Side-chain edits in a minibinder for NifW

The target is NifW, the nitrogenase-stabilizing/protective protein of Gloeothece citriformis. Its binding site is mostly helical and mixes hydrophobic side chains with charged ones. Every structure and binding outcome described here is computed, not measured.

Target sequence: MMTTAKTFAEFKTLTDTEDYLQFFGIAYDQGFVNVNRLHILKQFSKLIEEVDAAFPTLSETEKLEKYGQAFEEAYELFKTSSPLETKLFKVFQEKPKDVVFLKDLTK

The 93-residue starting binder, which is the first lead: SNLKILMDEVFKKEEEKAAEYHANVMIKLVKKNPDLSEEEIEELYEAAMSEFRKAFYFGLDEALSEEEMEKALKKIKKKIAKMVEKEIKKIKS

In silico complex, binder last:
């Protein structure tokens, strides 16, 4: 099986968290991604800014190696999250002190 | 920089996807539990928004003030509420 080299041009075409995980070859749990996609992406963005600042002369290939490491770190940061359905189902066991009705938010 | 612009565009699309995911999970739970009271449905909404807020805060909370974060979340809260209310009306009608 022949593998293709990752390119910075291809990196720039990616549009969602799953694209980055697949591009960098990181195995992932879809439920975890669904819950944490914003966390992962925000952390990744912060880490690659740090990479660029610390290593301003890296080649594109070398930058992609660092970016892959950064994305994996961002992904692993919240690996222990439970599925959203499980978190929401627990609401029936506790009564919140403040409740805002949906109709009041949509006016 | 061009990379910052790219990441901002990706985040904007991911924010919408996350909002839709949270709304759809709540709708799924309401459909599976048809006897939920109006108050219980509001409690589910509060929990869903709490989880979305946690996701929104992490990683960049030092970059934005709480006021800026709450303003950004207000639009998303309205979008999610509209999605959920529309589907709940179909179930309850």
């Amino acid at each position: 099986m022949m593998t293709t080299a990752k390119t910075f041009a291809e990196f720039k075409t990616l549009t969602d968290t799953e694209d980055y995980l697949q591009f960098f070859g990181i195995a992932y749990d879809q439920g975890f991604v669904n819950v944490n996609r914003l966390h992962i992406l925000k952390q990744f963005s912060k880490l690659i800014e740090e990479v660029d600042a610390a290593f301003p002369t890296l080649s594109e290939t070398e930058k992609l190696e660092k970016y892959g490491q950064a994305f994996e770190e961002a992904y692993e940061l919240f690996k222990t999250s439970s599925p959203l359905e499980t978190k929401l189902f627990k609401v029936f066991q506790e009564k919140p002190k403040d409740v805002v009705f949906l109709k009041d938010l949509t006016k | 920089s061009n990379l910052k612009i790219l990441m901002d565009e990706v985040f904007k699309k991911e924010e919408e996807k996350a909002a839709e995911y949270h709304a759809n999970v709540m709708i799924k739970l309401v459909k599976k539990n048809p006897d939920l009271s109006e108050e219980e449905i509001e409690e589910l909404y509060e929990a869903a928004m709490s989880e979305f807020r946690k996701a929104f805060y992490f990683g960049l909370d030092e970059a934005l003030s709480e006021e800026e974060m709450e303003k950004a979340l207000k639009k998303i809260k309205k979008k999610i509420a509209k999605m959920v209310e529309k589907e709940i009306k179909k179930i309850k009608s």

Binder V10 rests on target T15 and L41, while binder E14 hydrogen-bonds to target T17 and forms a salt bridge with R37. Do V10I and E14K together leave binding intact?

No, predicted binding is severely impaired, and the variant cannot be placed reliably. Lysine may be repelled by target R37, though the bulkier isoleucine could also contribute.

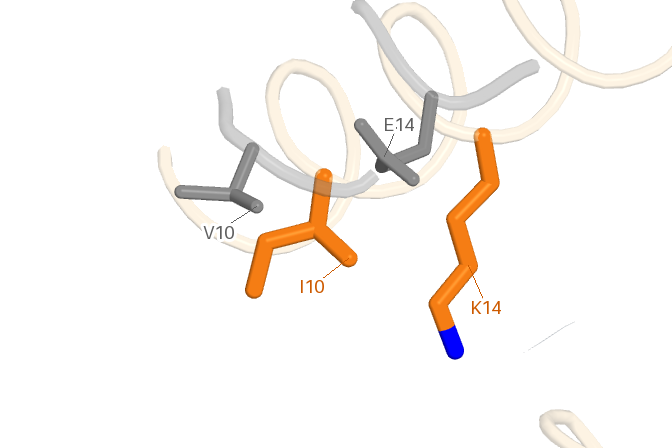
V10I and E14K, with the old binder laid onto the new pose, old side chains gray and new ones orange; target residues, blue elsewhere, are too distant to draw. Dashes in these pictures mark polar contacts in a single prediction; the text counts only contacts that most of the models share.

Binder A55 touches target L38 and H39. How does A55S alter recognition of the target?

Predicted recognition is about the same, so the current lead stays. The pose shifts, and serine trades alanine's packing for a hydrogen bond to the backbone of target V35, perhaps an even exchange.

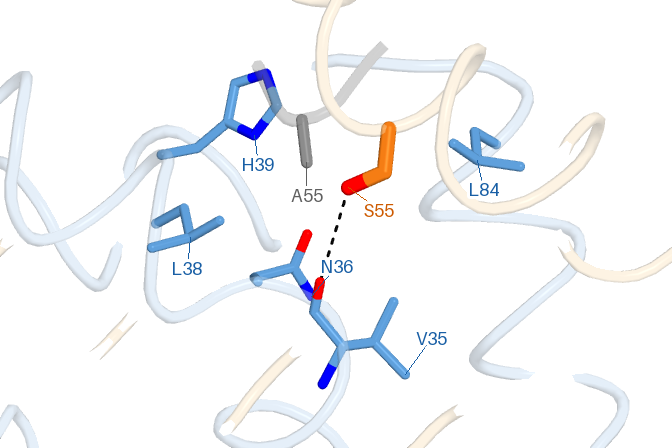
A55S with target V35, L38 and H39.

Binder E15 lies against target L38, while binder E46 has no steady contact. Are E15M and E46N predicted to strengthen or weaken binding?

Neither; predicted binding holds level, and both edits are dropped. Methionine still meets target L38, and asparagine only grazes target V100 and L105, apparently adding little.

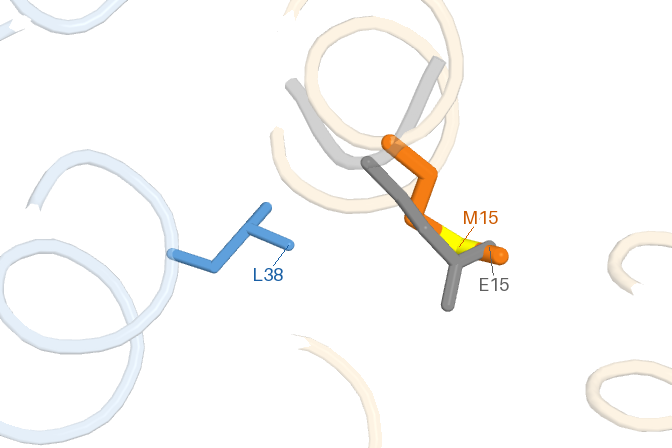
E15M beside target L38.

Binder F11 contacts target L38 and K42, and binder F56 brushes that same lysine. Do F11L and F56L preserve binding?

Probably not; predicted binding appears weaker, and the current lead stands. Binder L11 meets target L41 and K42 but not L38, while binder L56 remains marginal. Losing the salt bridge from binder K28 to target E85 may matter, but neither edit can be singled out.

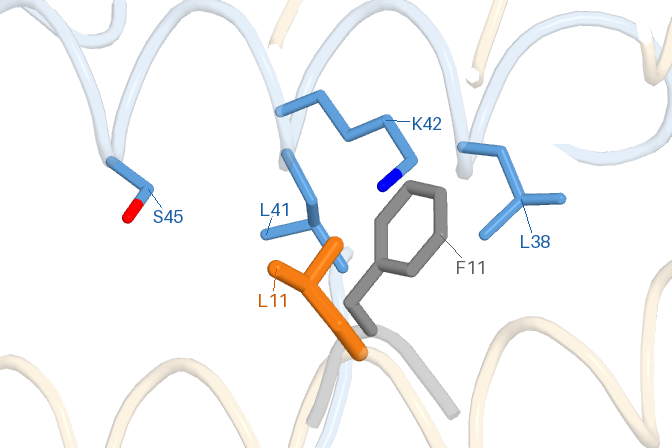
F11L among target L38, L41, K42 and S45.

Binder V25 sits against target L84 and E85, and binder F58 against target H39, L77 and F78. What do V25E and F58I do to recognition?

Modelled recognition hardly changes, and neither edit is kept. In a shifted pose, glutamate reaches target L105, while isoleucine meets target P83 and K87 and makes a backbone hydrogen bond with H39. The new contacts may offset those lost.

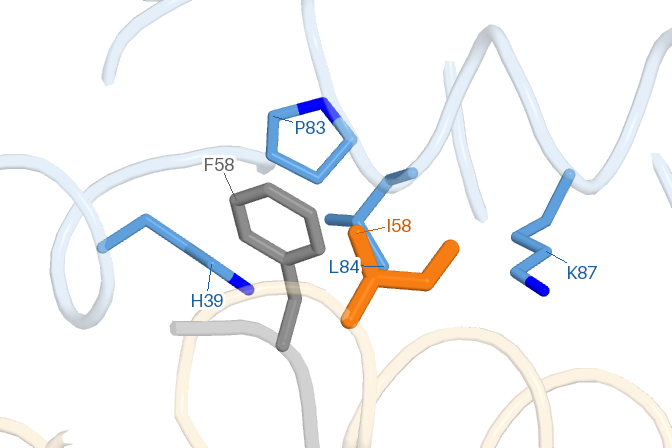
F58I with target H39, P83, L84 and K87, the old binder laid onto the new pose.

Binder E43 skims target V91 and K95, while the binder's own E85, in its third helix, has no steady partner. Should E43Y and E85H strengthen or weaken binding?

Neither; computed binding is similar, so the current lead remains. Tyrosine lies against target P96, V99 and V100 and hydrogen-bonds to both valines' backbones. Losses elsewhere, including binder K28's salt bridge, may cancel that gain.

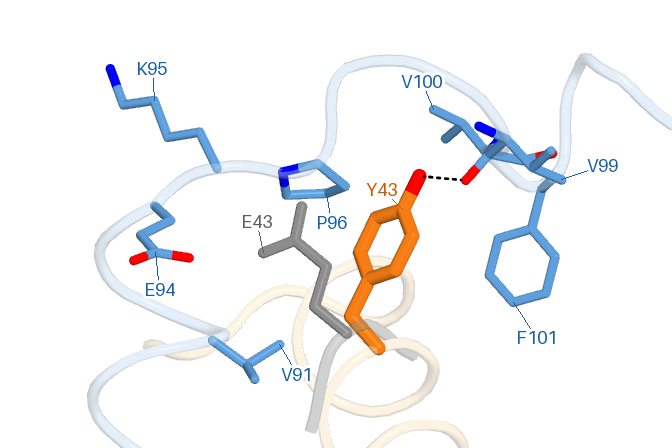
E43Y with target V91, K95, P96, V99 and V100.

Binder Y21 touches target N34 and L84, and binder F58 meets target H39, L77 and F78. Does binding hold up under Y21I and F58Y?

No, predicted binding is far worse, and the pair is discarded. No dependable pose emerges, so contacts cannot show whether the lost ring, the added hydroxyl or both are responsible.

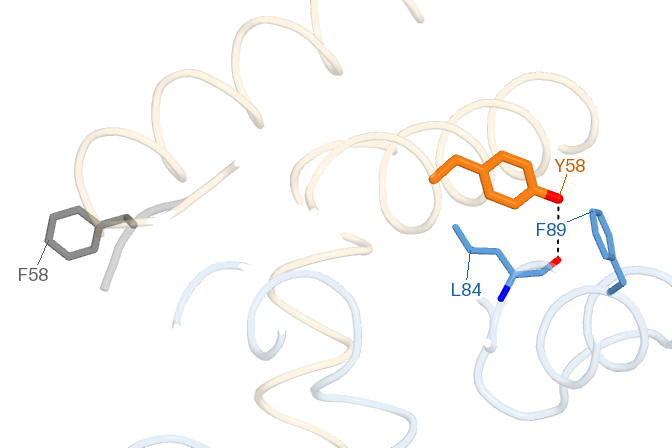
F58Y with target L84 and F89, the old binder laid onto the new pose.

This round returns to binder E15, in the first helix against target L38. How does E15A alone affect recognition?

Predicted recognition improves greatly, and this variant becomes the current lead. Alanine still touches target L38, so the contacts do not explain the gain. It favors helices and removes a charge beside a hydrophobic residue, which may help, although uncharged methionine brought no gain alongside E46N.

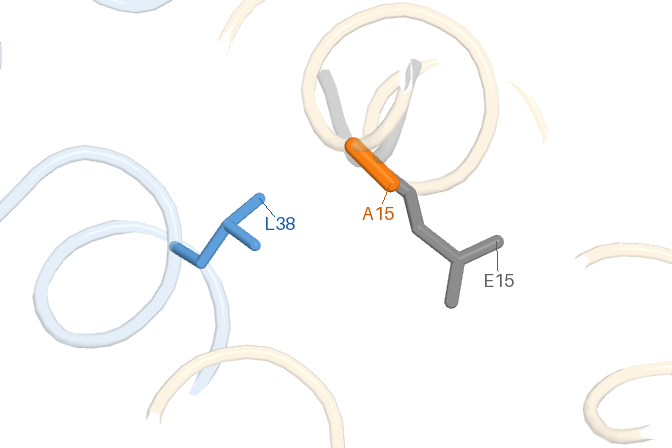
E15A beside target L38.

Binder F11 rests on target L38 and K42, while binder A47 only just reaches target L88 and V91. Are F11L and A47F expected to strengthen or weaken binding?

They are predicted to strengthen it, and both join the current lead. Leucine contacts target L38, L41 and K42, and phenylalanine covers target K87, L88 and V91. Filling that largely hydrophobic patch is a plausible reason, though neither edit is tested alone.

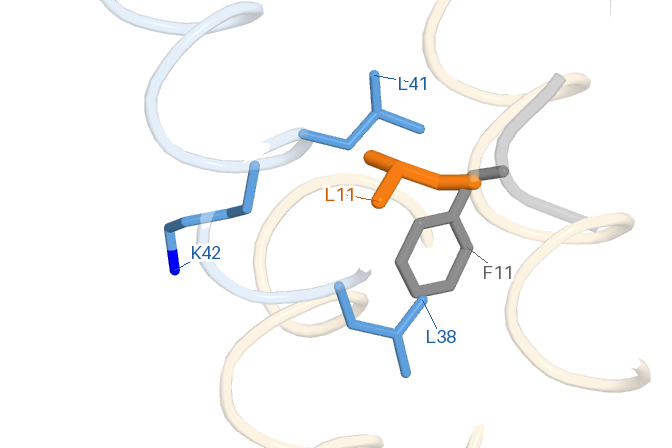
F11L with target L38, L41 and K42.

Binder G59, in the second helix, lightly brushes target L38 and K42. Does G59A leave binding intact?

Yes, predicted binding is essentially untouched, and the edit is not kept. The added methyl group meets target L38, but contacts come and go elsewhere, apparently for no net benefit.

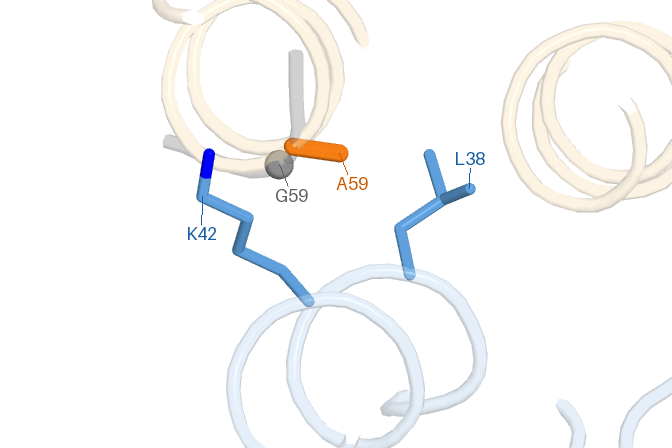
G59A with target L38 and K42.

Binder A18 lies against target R37 and L38, and binder G59 skirts target L38 and K42. How does pairing A18S with G59A change recognition?

Modelled recognition worsens, so the current lead stays. Serine retains both neighbors, and the new alanine touches target L38. Since G59A alone is neutral, the cost likely comes from serine or from the combination around that leucine.

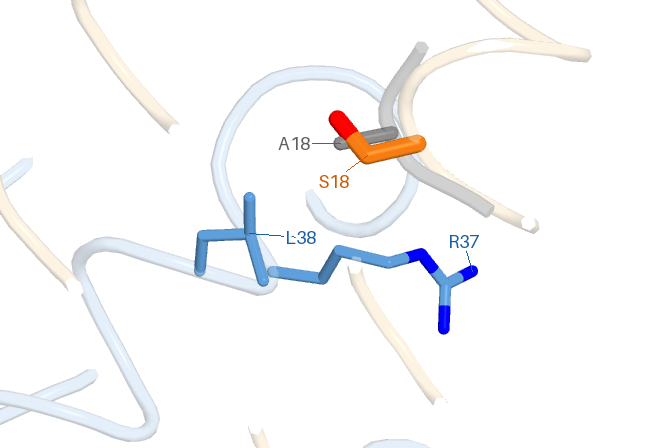
A18S with target R37 and L38.

Binder A18 again starts against target R37 and L38, while binder E62 touches target K42 and forms a salt bridge with K46. Are A18S and E62D predicted to strengthen or weaken binding?

Neither; predicted binding stays about the same, and the pair is left behind. Serine holds the same contacts, while the shorter aspartate loses the bridge and scarcely reaches target K42. That bridge therefore seems dispensable, and serine is not always costly.

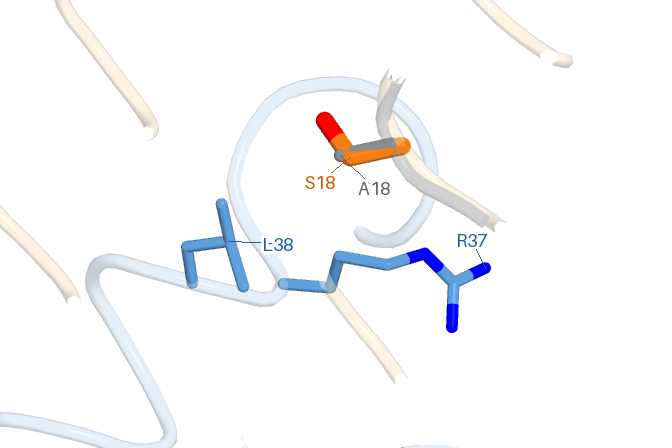
A18S beside target R37 and L38.

Binder Y21 now contacts target N34, V35 and L84 and hydrogen-bonds to target E85, while binder A18 still meets target R37 and L38. Do A18S and Y21G leave binding intact?

Yes, and predicted binding improves slightly, so both enter the current lead. Serine keeps its neighbors, glycine merely grazes target N34 and V35, and binder H22 gains contact with target V35. Removing the ring may let the helix settle differently, but the credit belongs to the pair.

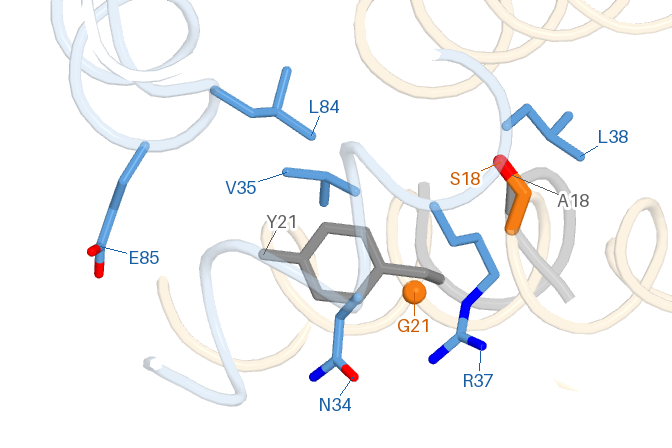
A18S and Y21G with target N34, V35, R37, L38, L84 and E85.

Binder A15 now only skims target L38, and binder K32 has no steady contact. How do A15Y and K32R alter recognition?

Predicted recognition is essentially unchanged, and neither edit is kept. Tyrosine rests on target L38 and arginine forms a salt bridge with target E85, perhaps offset by lost packing at target T15 and K42. Binder position 15 seems able to accept a large side chain.

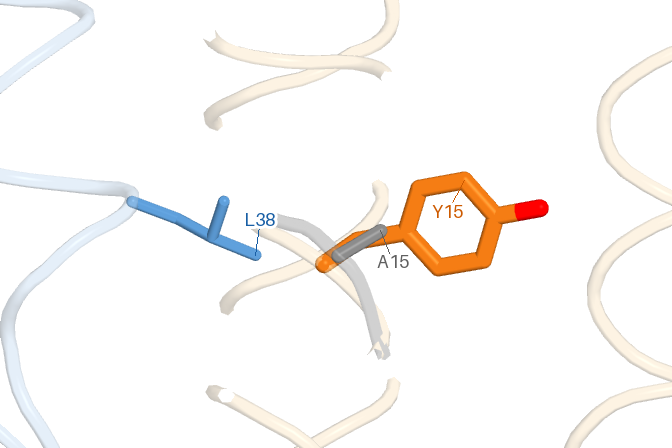
A15Y beside target L38.

The best design overall carries F11L, E15A, A18S, Y21G and A47F. It has a confidently modelled interface and is predicted to bind far better than the start.

Its sequence: SNLKILMDEVLKKEAEKSAEGHANVMIKLVKKNPDLSEEEIEELYEFAMSEFRKAFYFGLDEALSEEEMEKALKKIKKKIAKMVEKEIKKIKS

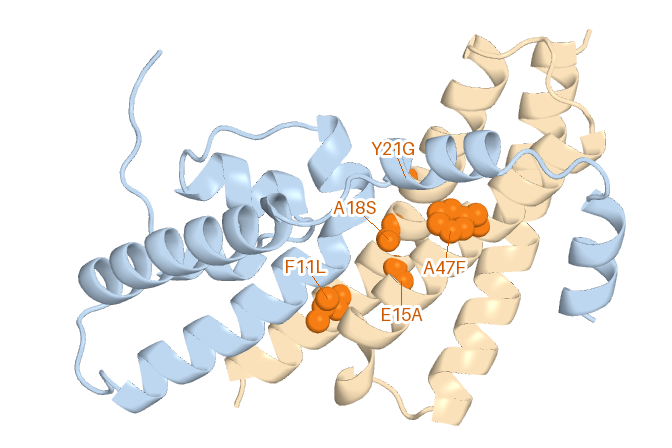
The whole final complex, with the target pale blue, the binder pale orange and side chains that differ from the start as orange spheres.

Against NifW, the predictions favor two helices bearing hydrophobic side chains flanked by complementary charges. On the first, binder L3, M7, V10 and L11 cover the target surface that includes L38, L41, F44 and I48, while binder E14 and K17 pair with target R37 and D16, respectively. On the second, binder L44 and F47 cover target L88 and V91, binder F58 meets target H39 and F78, and binder E51 and D61 pair with target K87 and K42.

The clearest predicted preference is for alanine over glutamate at binder position 15, beside target L38. Binder position 21 needs no ring, at least as glycine alongside S18, and extra contacts at the rim bring little. The predictions argue strongly against V10I with E14K and Y21I with F58Y, and also against A18S with G59A and probably F11L with F56L.